User: How does this 63-residue minibinder sit on its target, a META domain-containing protein from Simiduia?

Target: MNQFAKLNVAIVATTTLYACSNTGGFSDMAMNVASSYIGQYQVTEIEGEAIVADSKPELSLNDDGTLTGNTGCNNFSGKYEWVGTALSIGEMATTRKMCAPALIGQEQKILGALASVKNAKLEGLDIVLIDEHNNPLIRAAKSNE

Starting design: DEEYREYLYYYFKRLIYRLGDEYGYNGDYESYYIIWELYKELISYFPEFNDENDDEDEYVEVR

The two are predicted to dock like this:
């Protein structure tokens, strides 16, 4: 099974599908934006502060419209959608595990930051979730898996 | 005996989880620290029942 040859052909076809021809603009742009961000990320910073050592918080923007992850303590889940080029994140839910105080503190910072997200940008392989004033809320690095 | 220890473990675990949840999500970290210390004592006193997989996937809405 020659996946690399198929990948090369798919890349060309994908570029054609993503071309910004006059295909209606708004819905095609939203699909391209959503497609670019889908993936799994490991959180590296929360409002400019480093994560708790060895905690491994993560988030995933899934192609089914869910935002899922782990705070370093509890798992979380919620819905996200693109409104034009802006990112809207709905109400989050978490599991209810007891963790050390530092991890509970980090959890509150992550969930509070997610509640303030209004947009996102890609910086290399990093996603940066930002508020309505372009202040960075969460930085996370794309996971290989 | 074993039944008595099991009853006490789950009784105290439920209480500790309720209080920890209240203080943790309300941001009362001083109180949460106390409950966390009690949780560690519970685990230490009842090592035969500590199963980290018992704390299941019930999701609770977050503010």
């Amino acid at each position: 099974m020659n996946q690399f040859a198929k990948l090369n052909v798919a890349i060309v076809a994908t570029t054609t599908l993503y071309a910004c021809s006059n295909t209606g603009g708004f819905s095609d742009m939203a699909m391209n934006v959503a497609s670019s961000y889908i993936g799994q990320y490991q959180v590296t910073e929360i409002e400019g502060e480093a994560i708790v050592a060895d905690s491994k918080p993560e988030l995933s923007l899934n192609d089914d419209g869910t935002l899922t992850g782990n705070t370093g303590c509890n798992n979380f889940s919620g819905k996200y959608e693109w409104v034009g080029t802006a990112l809207s994140i709905g109400e989050m839910a978490t599991t209810r595990k007891m963790c050390a105080p530092a991890l509970i503190g980090q959890e509150q910072k992550i969930l509070g930051a997610l509640a303030s997200v209004k947009n996102a940008k890609l910086e290399g392989l990093d996603i940066v979730l930002i508020d309505e004033h372009n202040n960075p809320l969460i930085r996370a690095a794309k996971s290989n898996e | 005996d074993e039944e008595y220890r099991e009853y006490l473990y789950y009784y105290f675990k439920r209480l500790i989880y309720r209080l920890g949840d209240e203080y943790g999500y309300n941001g009362d970290y001083e109180s949460y620290y106390i409950i966390w210390e009690l949780y560690k004592e519970l685990i230490s006193y009842f090592p035969e029942f500590n199963d980290e997989n018992d704390d299941e996937d019930e999701y609770v809405e977050v503010r």

Expert: Two binder helices cover the target's loop around Met98 and the nearby Pro101, while a short binder strand runs alongside target residues 92 to 95. Every structure and effect described here comes from computational prediction, not measurement. Residues numbered up to 63 below are the binder's, and higher ones are the target's.

User: Binder Glu61 lies near the target's Glu91. What does E61P do?

Expert: It is expected to help. Pro61 only grazes target Met92 and Ala93, so the benefit probably comes from removing repulsion between two negative charges. This variant becomes the parent sequence, the one later substitutions are made in and compared with.

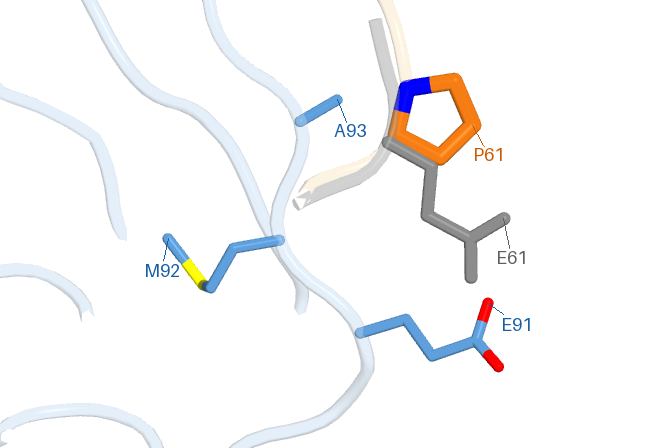
E61P beside target Glu91, Met92 and Ala93, with the old side chain gray, the new one orange and target residues blue. Only one of the repeated predictions is pictured each time, with dashes for its possible hydrogen bonds; the text goes by what most predictions agree on, which may be fewer bonds.

User: What about Y32V+D57Q+E58L? Tyr32 contacts target Met98, Pro101 and Ile104 and hydrogen-bonds to the Cys99 backbone, while Asp57 and Glu58 skim the stretch around Thr95.

Expert: This is predicted to be very harmful and is discarded. The binder cannot be placed reliably, so its new contacts are unknown. Valine lacks tyrosine's ring and hydroxyl, a plausible cause, but the loop substitutions may contribute.

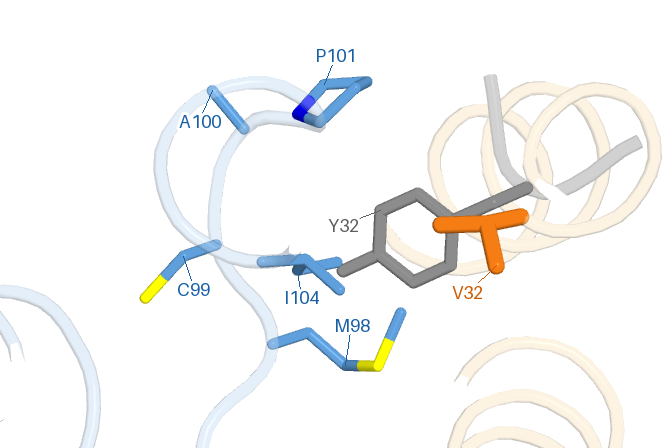
Y32V with target Met98, Cys99, Pro101 and Ile104.

User: And G20L+I35L+V60E? Gly20 and Ile35 lightly touch target Met98. Val60 rests against Arg96 and shares a backbone hydrogen bond with Thr94.

Expert: It underperforms in silico, so the parent sequence stays. Glu60 keeps valine's contacts and Leu20 reaches Met98, but Leu35 has no stable target contact and Tyr32 loses Met98. The helices may fit less well around that methionine, though no single substitution can be blamed.

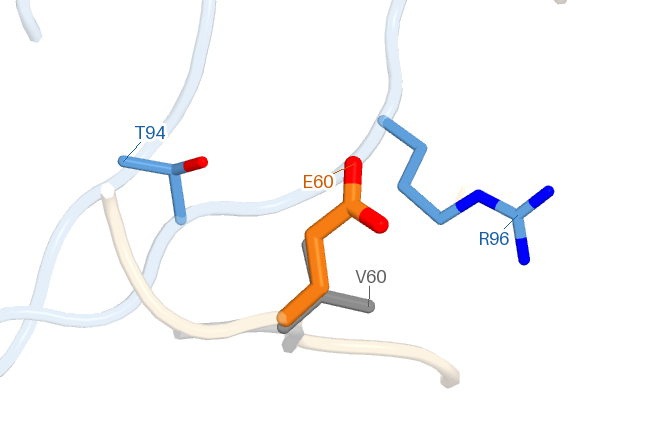
V60E with target Thr94 and Arg96.

User: Tyr59 lies across two target strands, covering Asn75 to Ser77 and Ala93 to Thr95. How does Y59W fare?

Expert: It is predicted to be harmless, but brings no gain and is not kept. Tryptophan covers the same residues, suggesting that either flat ring suits this surface. Elsewhere, Asp21 loses its salt bridge to target Arg96, while Asp55 gains a backbone hydrogen bond to it.

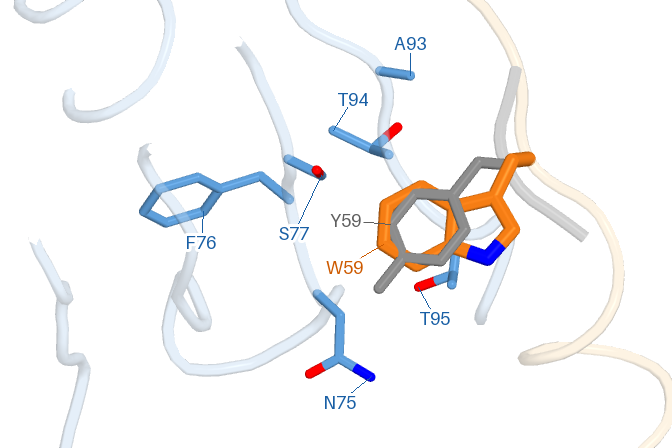
Y59W with target Asn75 to Ser77 and Ala93 to Thr95.

User: What if it comes as R18D+D55G+Y59W? Neither Arg18 nor Asp55 has a lasting target contact in the parent sequence.

Expert: This variant outperforms the parent sequence in silico and replaces it. Asp18 forms a salt bridge with target Arg96, Gly55 hydrogen-bonds to its backbone, and Glu58 now does both, though Val60 loses touch with it. Trp59 covers the same strands. An acid probably suits Arg96 better than another arginine, and glycine may let the loop bend closer, but their shares cannot be separated.

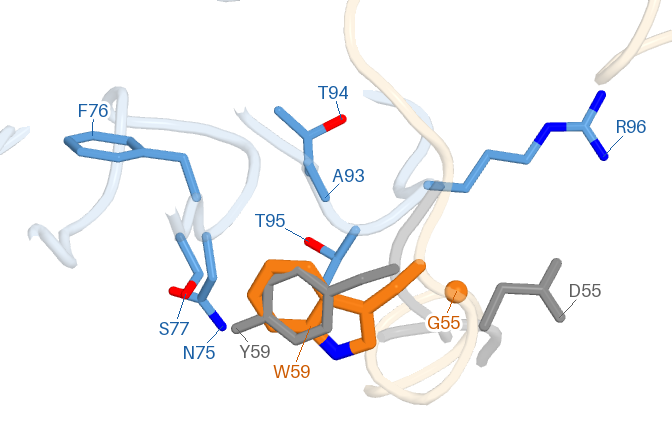
Y59W and D55G with target Asn75 to Ser77 and Ala93 to Arg96.

User: Tyr17 now leans against target Arg96 and Met98. What happens with Y17F?

Expert: Little change is expected, and tyrosine stays. Phe17 keeps Met98 but not Arg96, and binder Glu56 loses a salt bridge to target Lys97. The hydroxyl appears dispensable.

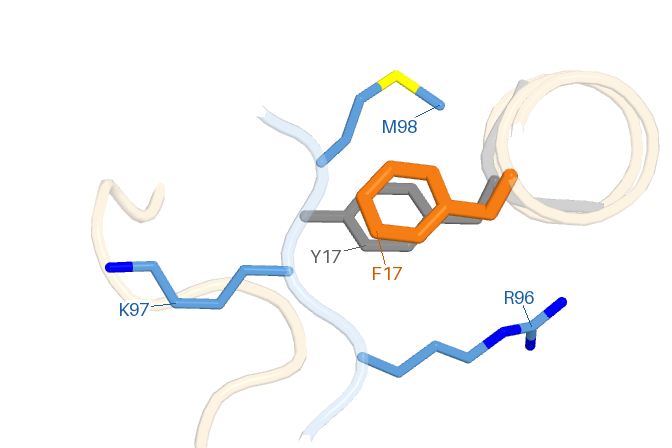
Y17F with target Arg96, Lys97 and Met98.

User: Gly24 hardly reaches target Ile104 and Gln108. What does G24V do?

Expert: The substitution is predicted to be helpful and joins the parent sequence. Val24 nestles against both residues on the target's helix, probably filling space that glycine leaves open and burying nonpolar surface.

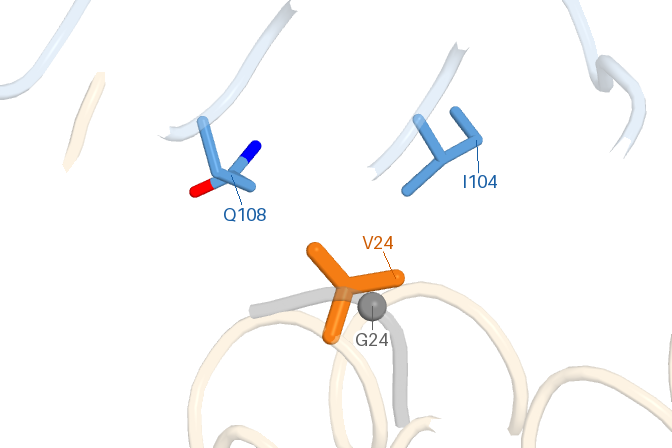
G24V with target Ile104 and Gln108.

User: How about Y17F+I35V+W59Q? Tyr17 contacts target Arg96 and Met98, Ile35 grazes Met98, and Trp59 spans the two strands.

Expert: The combination is expected to hurt and is dropped. Phe17 keeps both contacts and Val35 meets Met98, but Gln59 loses Asn75 and Phe76 and only brushes the rest. Glu58 also loses its backbone bond to Arg96. The missing ring at 59 is the likeliest cause, although it is not isolated.

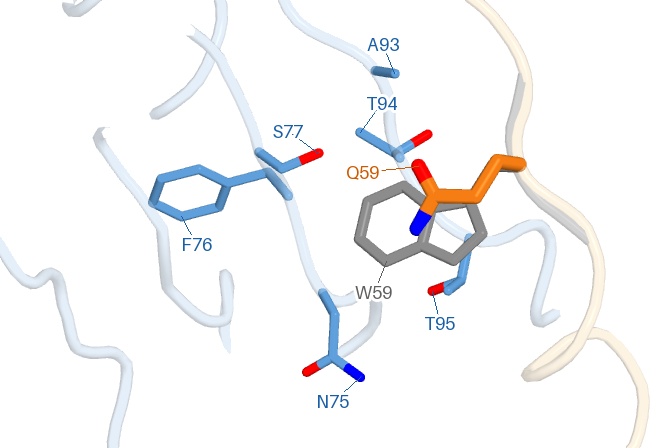
W59Q with target Asn75 to Ser77 and Ala93 to Thr95.

User: With Val24 in place and Tyr17 still against Arg96 and Met98, what does Y17F do alone?

Expert: It comes out level in silico and is not adopted. Phe17 holds both target contacts, which points toward position 35 or 59 as the source of the previous variant's decline.

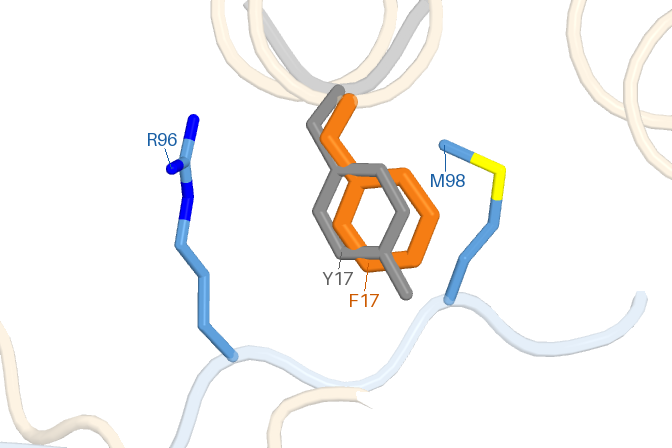
Y17F with target Arg96 and Met98.

User: Consider Y17V+V24K+W59S. The old residues touch, respectively, target Arg96 and Met98, Ile104 and Gln108, and the two strands.

Expert: That is predicted to be harmful, so the parent sequence stands. Lys24 keeps its neighbors and adds a salt bridge to target Glu107. However, Val17 loses Arg96, and Ser59 offers only a hydrogen bond to the Thr94 backbone. The new polar contacts apparently cannot make up for the lost aromatic surface.

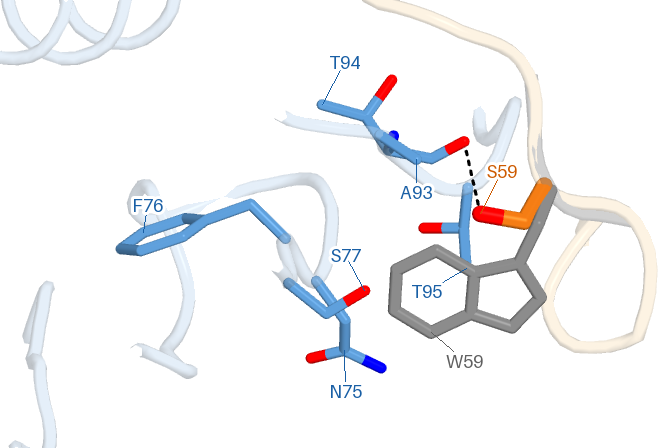
W59S with target Asn75 to Ser77 and Ala93 to Thr95.

User: Glu58 lies against target Arg96, making a backbone hydrogen bond and a salt bridge. What about E58D?

Expert: It is expected neither to help nor to hurt, and Glu58 stays. The shorter Asp58 keeps the close contact and backbone bond without the salt bridge, suggesting that this bridge adds little.

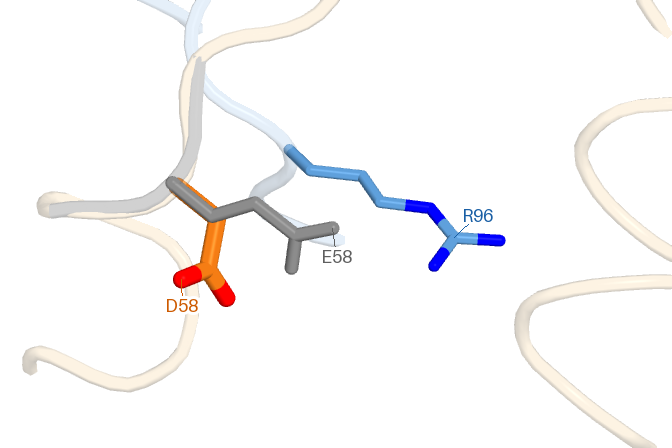
E58D with target Arg96.

User: Tyr39 sits against target Met98. How does Y39H compare?

Expert: The swap is predicted to be harmless, though it is not carried forward. His39 still meets Met98, and Ile35 makes fuller contact with it. A smaller ring seems sufficient here.

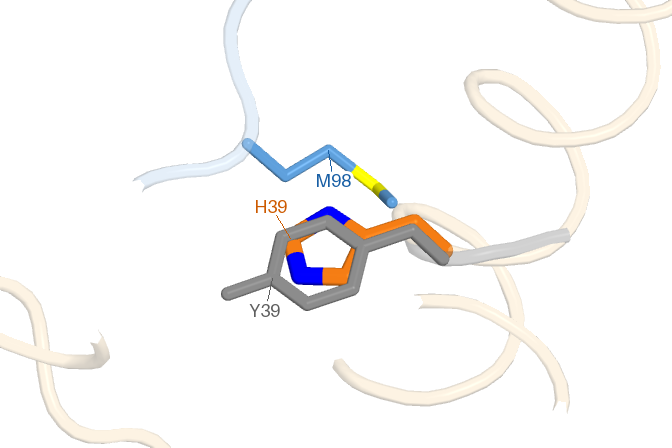
Y39H with target Met98.

User: Ile35 makes only glancing contact with that methionine in the parent sequence. What does I35A do?

Expert: It underperforms badly in silico and is discarded. Ala35 still grazes Met98, so the local contact does not explain the result, but Val24 loses target Ile104 and Gln108. Ile35 may brace the binder's helices and so position other residues.

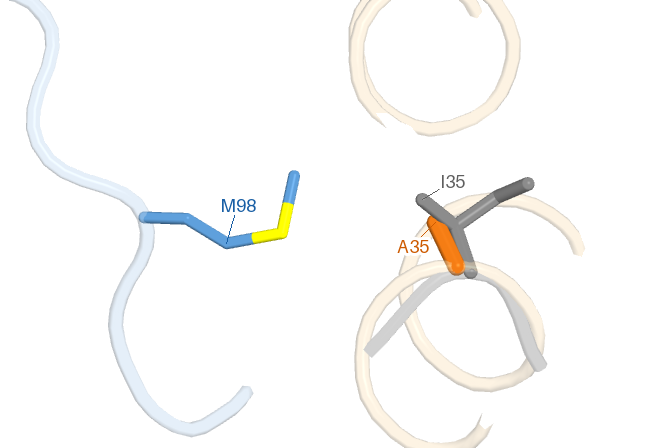
I35A with target Met98.

User: Asp21 forms a salt bridge with target Arg96. And D21H?

Expert: This one is expected to hurt, so Asp21 remains. Histidine is mostly uncharged and scarcely reaches Arg96. The lost charge pair is the likely cause. Y59W alone also loses it without a net cost, but there new contacts may compensate.

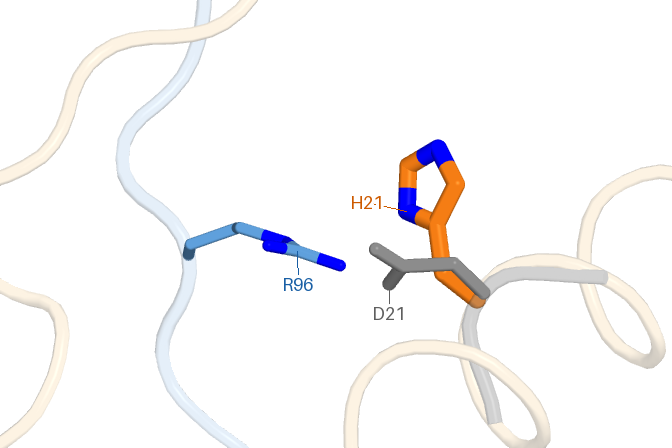
D21H with target Arg96.

User: What about W36Y+P61K+V62D? Trp36 covers target Met98 through Pro101, and Pro61 skims Met92 and Ala93. Val62 contacts Met92, Ala93 and Leu111, with a backbone bond to Met92.

Expert: The variant is predicted to be very harmful and is rejected. Tyr36 and Lys61 keep the same neighbors. Asp62 retains the backbone bond but gives up the nonpolar contacts and sits beside target Glu91. Trading hydrophobic contact for repulsion could explain the drop, though the other substitutions may share the blame.

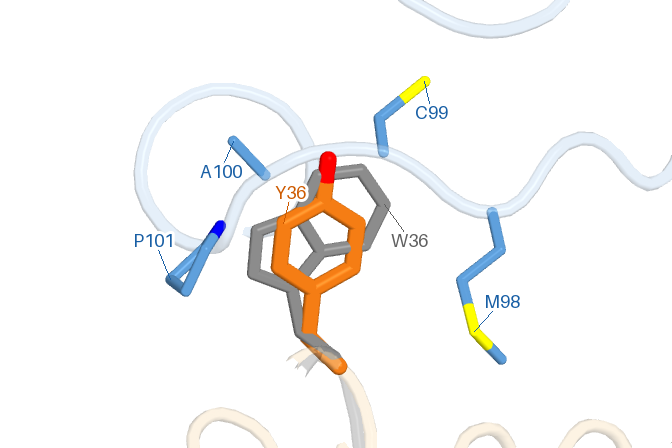
W36Y with target Met98, Cys99, Ala100 and Pro101.

User: Back at Glu58, with its salt bridge and backbone bond to target Arg96, what does E58Q do?

Expert: In silico it matches the parent sequence, which is retained. Gln58 keeps only the backbone bond, so a negative charge seems unnecessary here.

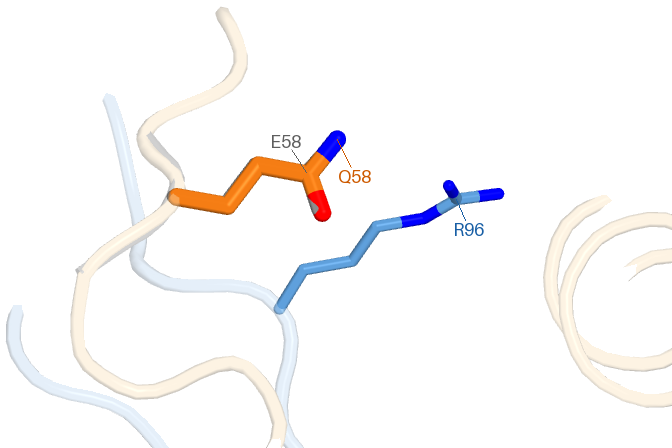
E58Q with target Arg96.

User: And E58V, which puts a nonpolar side chain beside that arginine?

Expert: No real change is predicted, and it is not adopted. Val58 rests against Arg96 and keeps the backbone bond. All the tolerated single substitutions here preserve that bond, which may matter more than the side chain.

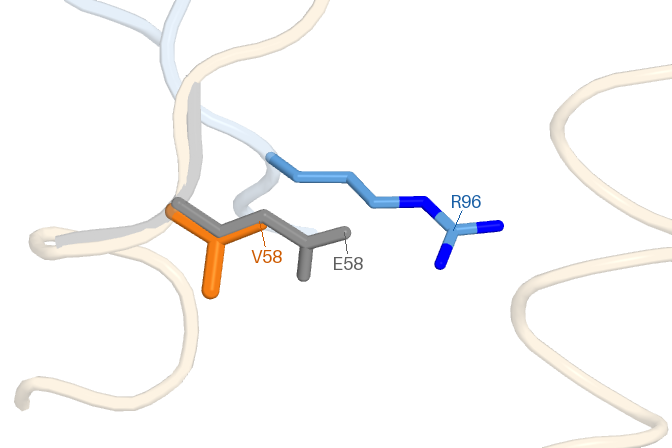
E58V with target Arg96.

User: Asp54, in the binder's loop, just brushes target Lys97. What comes of D54E?

Expert: It is predicted to be harmless, with no gain, so Asp54 stays. Glu54 only skirts Arg96 and Lys97, probably too loosely for its extra length to matter.

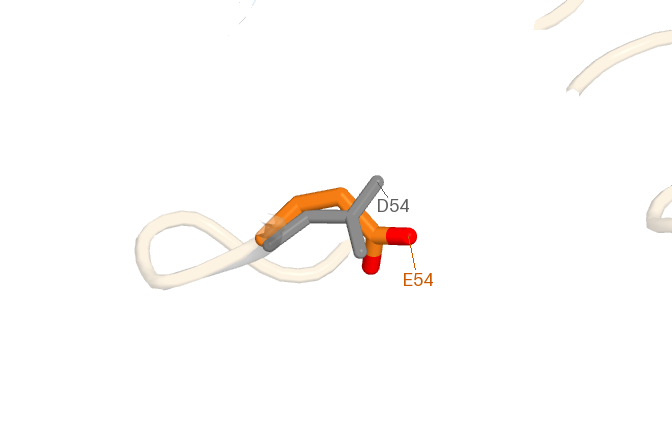
D54E, with no target residue close enough to be drawn.

User: Pro61 lightly touches target Met92 and Ala93. How does P61R fare?

Expert: It performs about equally in silico, and proline is kept. Arg61 forms a salt bridge with target Glu91, yet does no better. This supports the idea that removing the original negative charge is what counts.

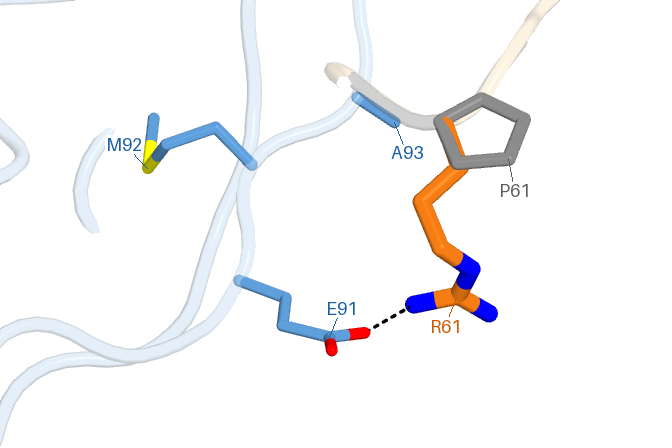
P61R with target Glu91, Met92 and Ala93.

User: Which design is best overall?

Expert: The one carrying R18D+G24V+D55G+Y59W+E61P. It far outperforms the starting design in silico, and its interface is predicted with confidence.

Final design: DEEYREYLYYYFKRLIYDLGDEYVYNGDYESYYIIWELYKELISYFPEFNDENDGEDEWVPVR

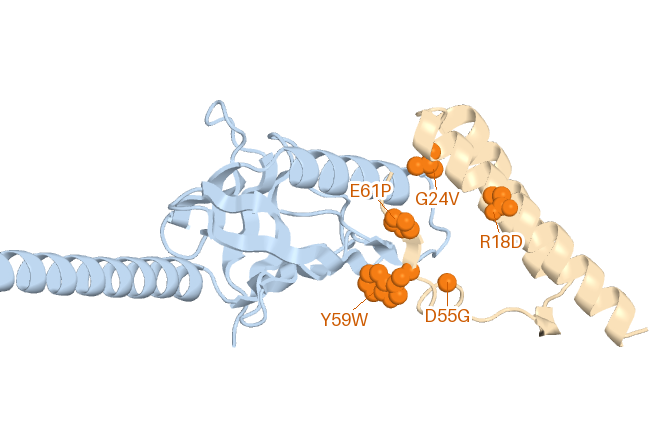
The final complex, with the target pale blue, the binder pale orange and side chains that differ from the start as orange spheres.

User: What does this target want from a binder?

Expert: The predictions favor aromatic side chains around target Met98 and Pro101, supplied by binder Tyr17, Tyr32, Tyr33, Trp36 and Tyr39, with phenylalanine tolerated at 17 and histidine at 39. They favor acids at 18 and 21 facing target Arg96, valine at 24 against Ile104 and Gln108, and isoleucine at 35, probably as internal support.

Along the target's strand, they favor backbone hydrogen bonds from binder positions 55, 58, 60 and 62, a large aromatic ring at 59, and a nonpolar residue at 62 near Met92 and Leu111. The side chain at 58 can vary.

They disfavor an acid at 61 near target Glu91, alanine at 35 and histidine at 21. Less certainly, since these occur only in combinations, they also argue against an acid at 62 and against losing the rings at 32 and 59.